# Reading an antibody interface with a KTSC domain-containing protein

The target is a KTSC domain-containing protein from the PVC group, possibly just one domain of it. Its site spans strands, loops and a helical patch rich in positive charge.

Target sequence: MRKNIGWQEKTDDAKYQIRVIFDGGGKLLWRRISKAMERWEPFEPTPEHWQILLEKTKARYVRRQAPYKDLQLIERRAAENPVPPEP

Starting antibody Fv: VH: QVQLVQSGAEVKKPGASVKVSCKASGYTFTYRYMHWVRQAPGQGLEWMGYINPNSGGTSYHQNFKDRVTMTRDTSISTAYMELSRLRSDDTAVYYCARGFYDDVTTTFLDIWGQGTTVTVSS VL: DIVMSQSPSSLSASVGDRVTITCKSSQSVYDEDNGVILLAWYQQKPGKSPKLLIYWNDSRASGVPDRFSGSGSGTDFTLTISSLQPEDFATYYCQQSLDYFTFGQGTKLEIK

Structure prediction before any mutation:
């Protein structure tokens, strides 16, 4: 069974439910849906999305609800997608 | 545009069965769960169960588990609810209602059919 | 089942009033995996099907006037109508969807 982590995100256009699916082999599937949409759509995560995923994965790890290898994976992927410094 | 149209009113005797239909239009039938909710006269809403129209998989509330069967025919975008061994306290309006998306973890009932009155009397 | 308890069971109010209806769940309705509160509010007029008003606790459904708002957390939730209109006299139901689906018993809002 694939596991997921999700949250809600408001954009100028819509309120989205975000879902990140752990698809095995270190593969992550990023999906989103809004009330107006018929089905989940794939999307490209921003550095900010990676930070949110990292925070949620850390919280699960601290609660013993995620294995250390999941935390290591997300730490690596977030580091590969750093939030740009603000001007 | 999105519409759920249910079959007409039924009058049944105790011990009989009833099968209510719900025809969906305006969306891809297999992409949303279909729920059934009933309402006895002057009473609140009671969730009965759902069907995944894609797989045919069902989940029923414990109060109906032994007497309800939910099915669908994807070729005509129609869901069905059959309730057997009817009793007088099964007299109610039966609604079909569409779930928001692919599972029950984040769903709510965004489109409702017009209701089907089922009267069970001697 | 998660039990949903609404209060009051009925109330009378006048056009223009601010109305609040509360809903209490027997346990949290927060879905930790999806980060969402699985609580909805429905409006039902006599002889009509229920109509979705609020989903995910505080999001208005399409076509619902902004005088309707939802709020709450934990086990305590509130539907607020900021300025009551003649068409708002109806019965209101809360609903959780974390563990199957259960509705509150309803709150009948009548004209004073």
């Amino acid at each position: 069974m694939r596991k997921n982590i999700g949250w809600q995100e408001k954009t100028d256009d819509a309120k989205y439910q975000i879902r990140v699916i752990f698809d095995g082999g270190g593969k992550l599937l990023w999906r989103r849906i809004s009330k107006a949409m018929e089905r989940w759509e794939p999307f490209e995560p921003t550095p900010e999305h990676w930070q949110i995923l990292l925070e949620k994965t850390k919280a699960r790890y601290v609660r013993r609800q995620a294995p250390y290898k999941d935390l290591q994976l997300i730490e690596r992927r977030a580091a590969e997608n750093p939030v740009p410094p603000e001007p | 545009q999105v519409q759920l149209v249910q079959s007409g009113a039924e009058v049944k005797k105790p011990g009989a069965s009833v099968k209510v239909s719900c025809k969906a239009s305006g969306y891809t039938f297999t992409y949303r769960y279909m729920h059934w909710v009933r309402q006895a006269p002057g009473q609140g809403l009671e969730w009965m169960g759902y069907i995944n129209p894609n797989s045919g998989g069902t989940s029923y509330h414990q109060n109906f588990k032994d007497r309800v069967t939910m099915t669908r025919d994807t070729s005509i975008s129609t869901a069905y609810m059959e309730l057997s061994r009817l009793r007088s306290d099964d007299t109610a309006v039966y609604y079909c209602a569409r779930g928001f998306y692919d599972d029950v973890t984040t769903t709510f009932l965004d489109i409702w059919g017009q209701g089907t009155t089922v009267t069970v009397s001697s | 089942d998660i039990v949903m308890s609404q209060s009051p069971s009925s109330l009378s109010a006048s056009v223009g009033d601010r109305v609040t209806i509360t809903c209490k769940s027997s346990q949290s309705v927060y879905d930790e995996d999806n980060g969402v509160i699985l609580l909805a509010w429905y409006q039902q007029k006599p002889g009509k099907s229920p109509k979705l008003l609020i989903y995910w606790n505080d999001s208005r459904a399409s076509g619902v006037p902004d005088r309707f708002s939802g709020s709450g957390s934990g086990t305590d939730f509130t539907l607020t109508i900021s300025s009551l209109q003649p068409e708002d006299f109806a019965t209101y139901y809360c609903q959780q969807s974390l563990d199957y689906f259960t509705f509150g018993q309803g709150t009948k809002l009548e004209i004073k």

HC and LC mark the antibody's heavy and light chains, each numbered sequentially. All structures and binding changes here come from computational prediction, not measurement. Each round mutates the current lead, the best design so far.

## CDR-H1, CDR-L1 and CDR-H3

Round 1. Can I order HC T28N without worrying about losing binding?

Result: No, binding is predicted to drop. HC T28 hydrogen-bonds to target E38 through both backbone and side chain. Asparagine may fit that arrangement poorly, but the variant cannot be placed reliably enough to tell.

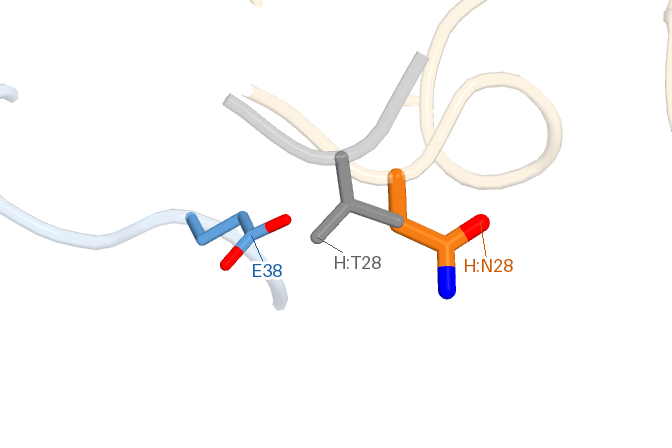
HC T28N beside target E38, with the old side chain gray, the new one orange and target residues blue. Here and below, any dashes link polar atoms that lie close in one sampled model; the text counts only contacts that most of the models share.

Round 2. In the model, does LC V36N tighten or loosen the complex?

Result: It loosens the modelled complex. LC V36 rests against target Q8, a contact that may suit a compact nonpolar group better than an amide. The variant's own contacts are uncertain.

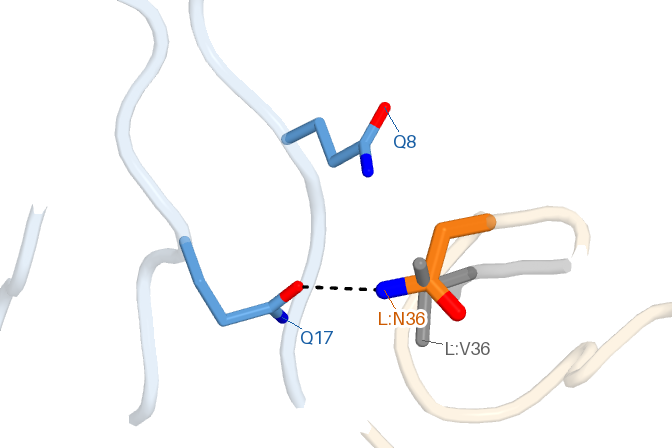
LC V36N with target Q8 and Q17.

Round 3. Is HC Y101S likely to strengthen binding?

Result: Yes, stronger binding is predicted, and this becomes the current lead. The tyrosine lies against target I33, whereas serine only grazes target I33 and W40. HC D102 loses its hydrogen bond to target W40, but HC F100, T106 and F108 now settle against target I33, Q17 and K35, respectively. Removing the ring may let the loop sit closer.

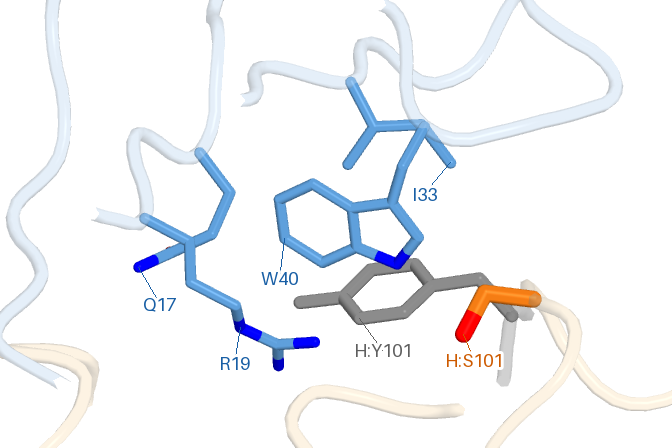
HC Y101S among target Q17, R19, I33 and W40.

Round 4. How should HC Y31D rank against the current lead?

Result: Far below it in predicted binding. HC Y31 lies across target E38 and R39 and hydrogen-bonds to the arginine. No dependable structure emerges for the variant, but aspartate plausibly sacrifices the ring's packing and repels target E38.

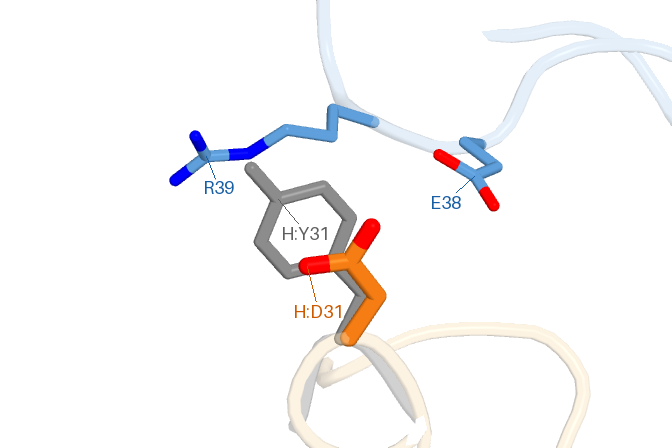
HC Y31D, overlaid on the earlier design's pose, with target E38 and R39.

## CDR-L1 at the strands and helical patch

Round 5. Can I order HC T106V + LC G35D without risking binding?

Result: Yes, binding is expected to improve, and both mutations carry forward. HC V106 keeps threonine's contact with target Q17 and adds target W40, a natural partner for a nonpolar side chain. Where glycine only skims the surface, LC D35 packs against target W7 and forms a salt bridge with target K56. Either mutation, or both, could supply the gain.

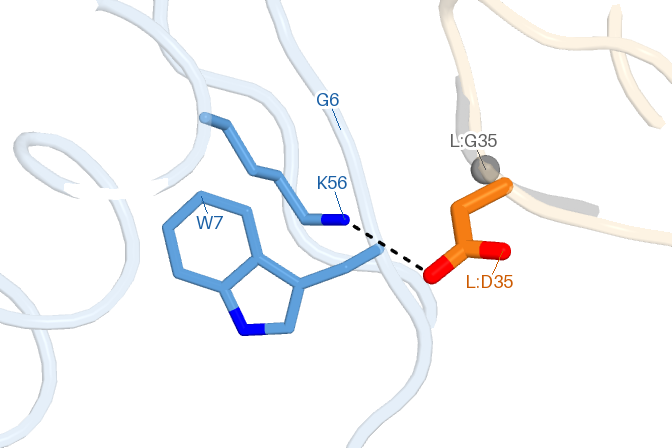
LC G35D with target G6, W7 and K56.

Round 6. Does LC D33R tighten or loosen the modelled complex?

Result: It tightens the modelled complex and joins the current lead. The aspartate's salt bridge and hydrogen bond to target R60 disappear, while the backbone pairing with target G6 survives. Arginine packs against and hydrogen-bonds to target N4, and HC D103 gains contact with target M1. These additions apparently outweigh the lost charge pair.

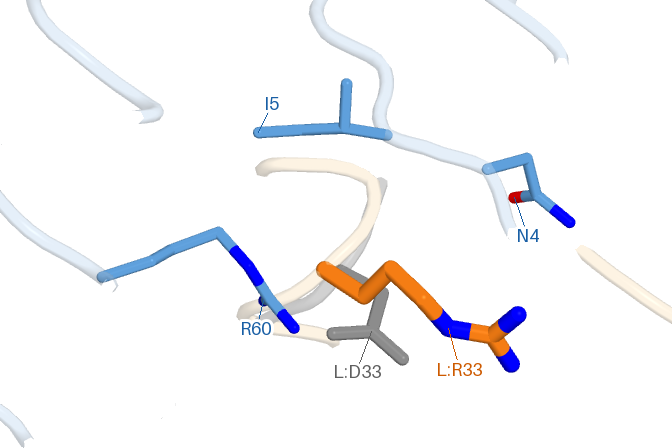
LC D33R with target N4, I5 and R60.

Round 7. Is LC V36L likely to strengthen binding?

Result: No, predicted binding weakens sharply. Leucine keeps valine's contact with target Q8 and also reaches target Q17. However, LC N34 loses its backbone hydrogen bond with target W7, HC V106 leaves target Q17, and LC W56 leaves target K15. The larger side chain probably displaces its neighbours. Together with round 2, this suggests a space fitted to valine.

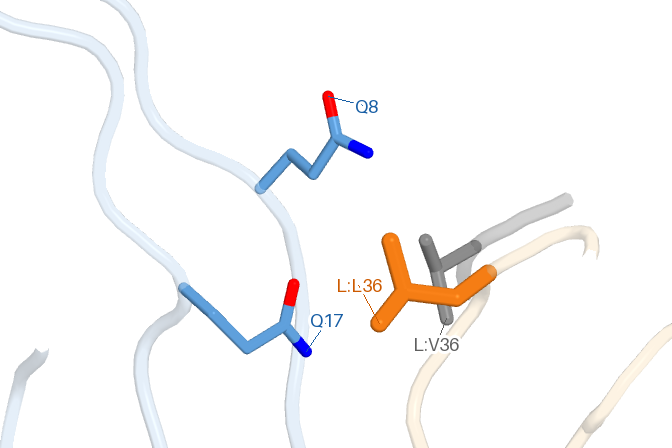
LC V36L with target Q8 and Q17.

## The target's K35 loop and K56

Round 8. Where should HC Y31S + HC F108Y rank against the current lead?

Result: Far below it in computed binding. HC S31 still meets target R39 but lacks tyrosine's hydrogen bond to it and its packing against target E38. HC Y108 only brushes target K35, against which phenylalanine packs. Both sites lose contact, so their shares of the decline cannot be separated.

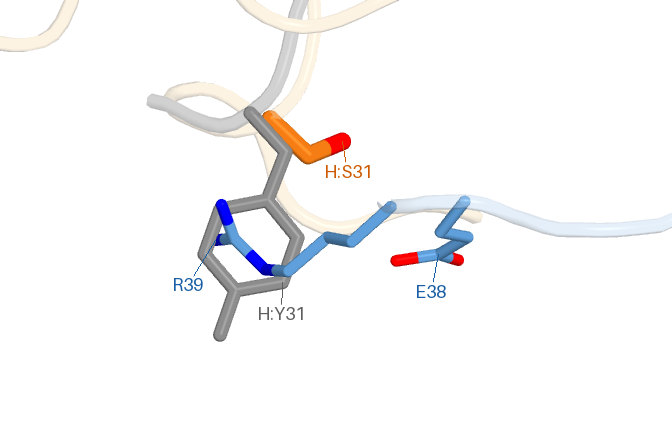
HC Y31S with target E38 and R39.

Round 9. Can I order HC F100W and expect to keep binding?

Result: No, a large drop is predicted. Like phenylalanine, tryptophan covers target I33, S34 and K35, and it adds hydrogen bonds to the backbone of the latter two. HC D110 gains a salt bridge with target K35, while HC D103 loses contact with target M1. These mostly favorable changes do not explain the drop.

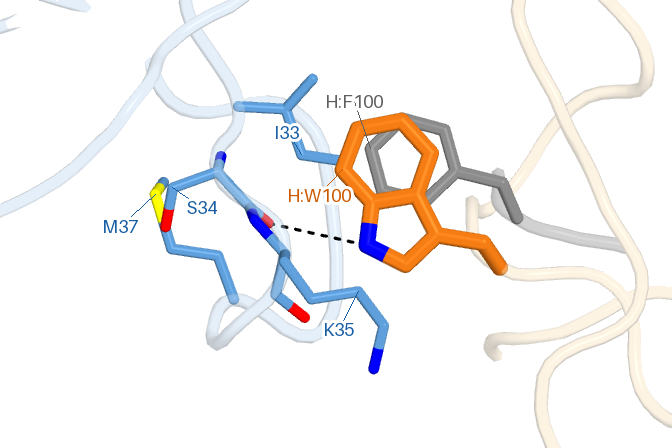
HC F100W with target I33, S34, K35 and M37.

Round 10. In the model, does LC D35Y tighten or loosen the complex?

Result: It loosens the modelled complex greatly. Tyrosine lies against target W7 and K56 but cannot replace aspartate's salt bridge to the lysine. A small acidic group seems more useful here than a broad ring.

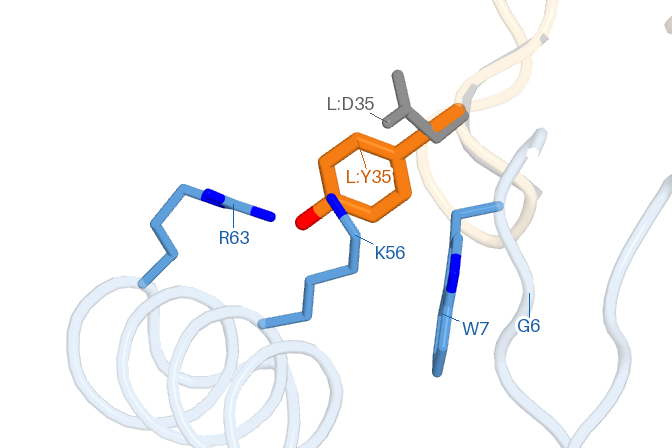
LC D35Y with target G6, W7, K56 and R63.

Round 11. Is LC A61D likely to strengthen binding?

Result: Yes, predicted binding improves, and the mutation is kept. Alanine at this CDR-L2 position has no consistent contact with the target, whereas aspartate forms a salt bridge with target K35. HC D110 also comes to rest against that lysine. The gain plausibly comes from giving a charge partner to a side chain already flanked by aromatic rings.

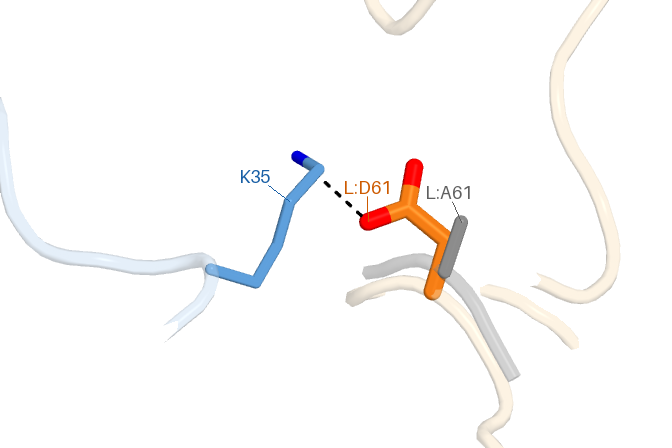
LC A61D with target K35.

Round 12. How should HC Y31F + LC Y55R rank against the current lead?

Result: Far below it in predicted binding. HC F31 preserves the packing against target E38 and R39 but, lacking the hydroxyl, loses the hydrogen bond. LC R55 touches target K35 as tyrosine does, yet brings a like charge. HC F108 and D110 both lose contact with that lysine, and LC R33 loses its hydrogen bond to target N4. Either mutation could be responsible.

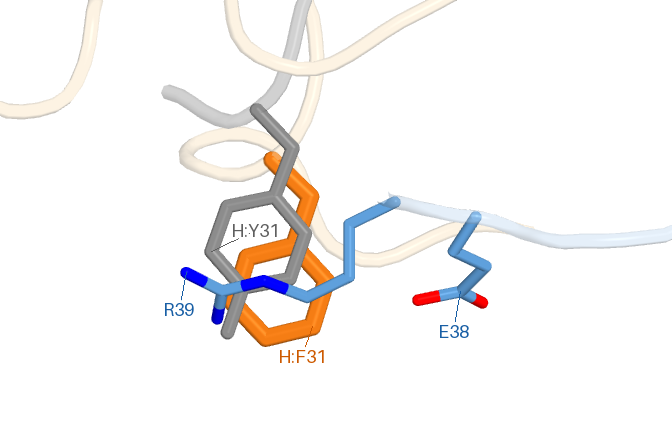
HC Y31F with target E38 and R39.

Round 13. Can I order LC D61Y without worrying about binding?

Result: No, binding is expected to fall. Tyrosine gives up the salt bridge and scarcely reaches target K35, which also loses its packing with HC F108 and D110. A backbone hydrogen bond from LC R60 to target K35 and contact between HC D102 and target R39 apparently fail to compensate. This supports the charge-pair reading of round 11.

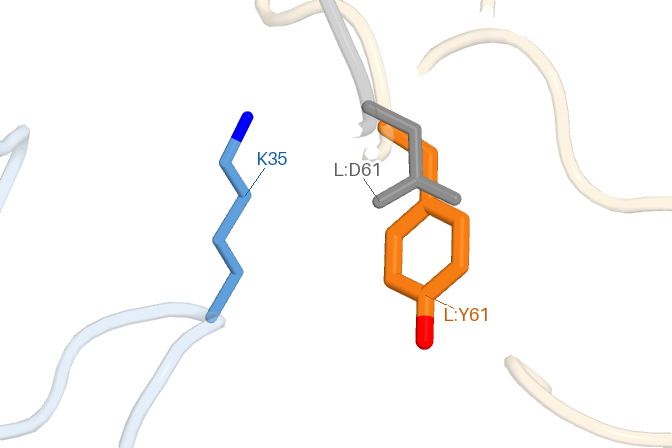
LC D61Y with target K35.

## Around target W40 and the adjoining loop

Round 14. Does HC S101M + LC N34W tighten or loosen the modelled complex?

Result: It loosens the modelled complex substantially. HC M101 presses against target I33 and W40, which serine only grazes. LC W34 keeps asparagine's backbone hydrogen bonds to target W7 and Q17 and adds packing against target N4, G6 and R19. Meanwhile, HC D103 leaves target M1, HC V106 leaves target W40, and LC R33 loses its hydrogen bond to target N4. Crowding is plausible, though neither mutation is tested alone.

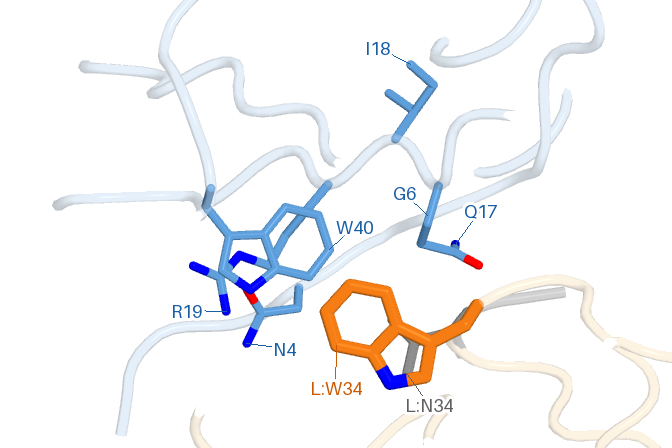
LC N34W with target N4, G6, Q17, I18, R19 and W40.

Round 15. Is HC Y31S + HC V106S likely to strengthen binding?

Result: No, weaker binding is predicted. HC S31 loses tyrosine's hydrogen bond and makes only glancing contact with target E38 and R39. HC S106 loses valine's contact with target W40 and hardly meets target Q17. LC D61 gains packing against target K35, while HC D103 leaves target M1. Both serines may offer too little surface, but their effects are not separated.

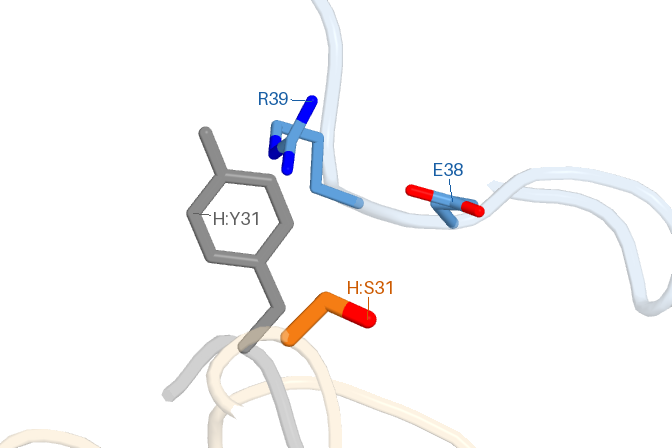
HC Y31S beside target E38 and R39.

Round 16. Where should LC Y55E rank against the current lead?

Result: Far below it in computed binding. Glutamate replaces this framework tyrosine's packing against target K35 with a salt bridge, and CDR-L1 gains hydrogen bonds to target R60 and Q65. However, HC F100 leaves target S34, and HC D103 loses both its contact with target M1 and its salt bridge with target R19. Variants with either charge here fare poorly, suggesting that the ring matters, although round 12 includes a second mutation.

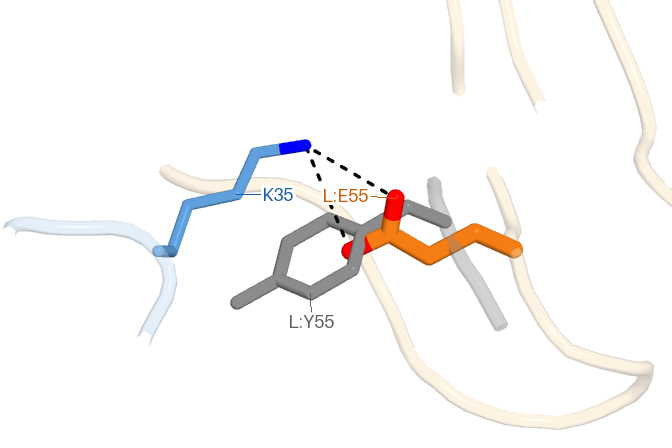
LC Y55E with target K35.

## The whole interface

The best design is the lead from round 11, carrying HC Y101S + HC T106V + LC D33R + LC G35D + LC A61D. It ranks far above the start in predicted binding, and its interface is modelled with confidence.

Its sequence: VH: QVQLVQSGAEVKKPGASVKVSCKASGYTFTYRYMHWVRQAPGQGLEWMGYINPNSGGTSYHQNFKDRVTMTRDTSISTAYMELSRLRSDDTAVYYCARGFSDDVTVTFLDIWGQGTTVTVSS VL: DIVMSQSPSSLSASVGDRVTITCKSSQSVYDERNDVILLAWYQQKPGKSPKLLIYWNDSRDSGVPDRFSGSGSGTDFTLTISSLQPEDFATYYCQQSLDYFTFGQGTKLEIK

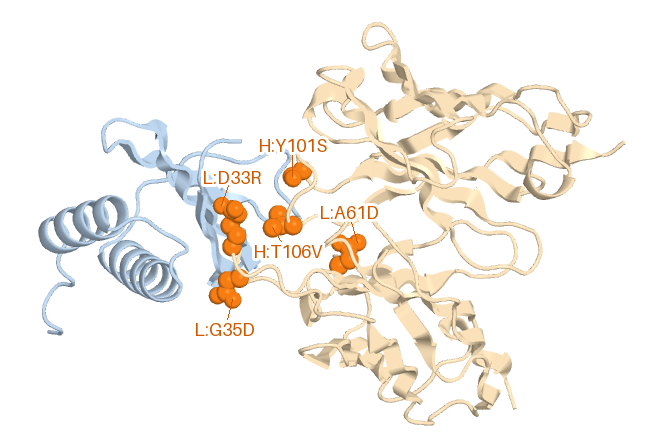
The final complex, with the target pale blue, the binder pale orange and side chains that differ from the start as orange spheres.

The predictions favor surrounding target K35 with aromatic rings at HC F100, HC F108 and LC Y55, and supplying its charge partner from LC D61. They also favor aspartate at LC 35 for target K56, and threonine at HC 28 and tyrosine at HC 31 for the target's E38–R39 stretch. Salt bridges from HC D103, LC E32 and LC D58 to target R19, R63 and K15, respectively, also appear in the model, though no round mutates them.

Near the strands, the preferred designs have compact side chains: serine at HC 101 and valine at HC 106 and LC 36. LC R33 and N34 pair with the backbone of target G6 and W7, and the arginine, which reaches target N4, is favored despite the like charge of nearby target R60.

The predictions argue against enlarging LC V36 or HC F100, swapping LC D35 or D61 for tyrosine, and replacing the rings of HC Y31 or LC Y55 with charged groups. An extra contact alone does not ensure better predicted binding, so weigh each against what the rest of the interface gives up.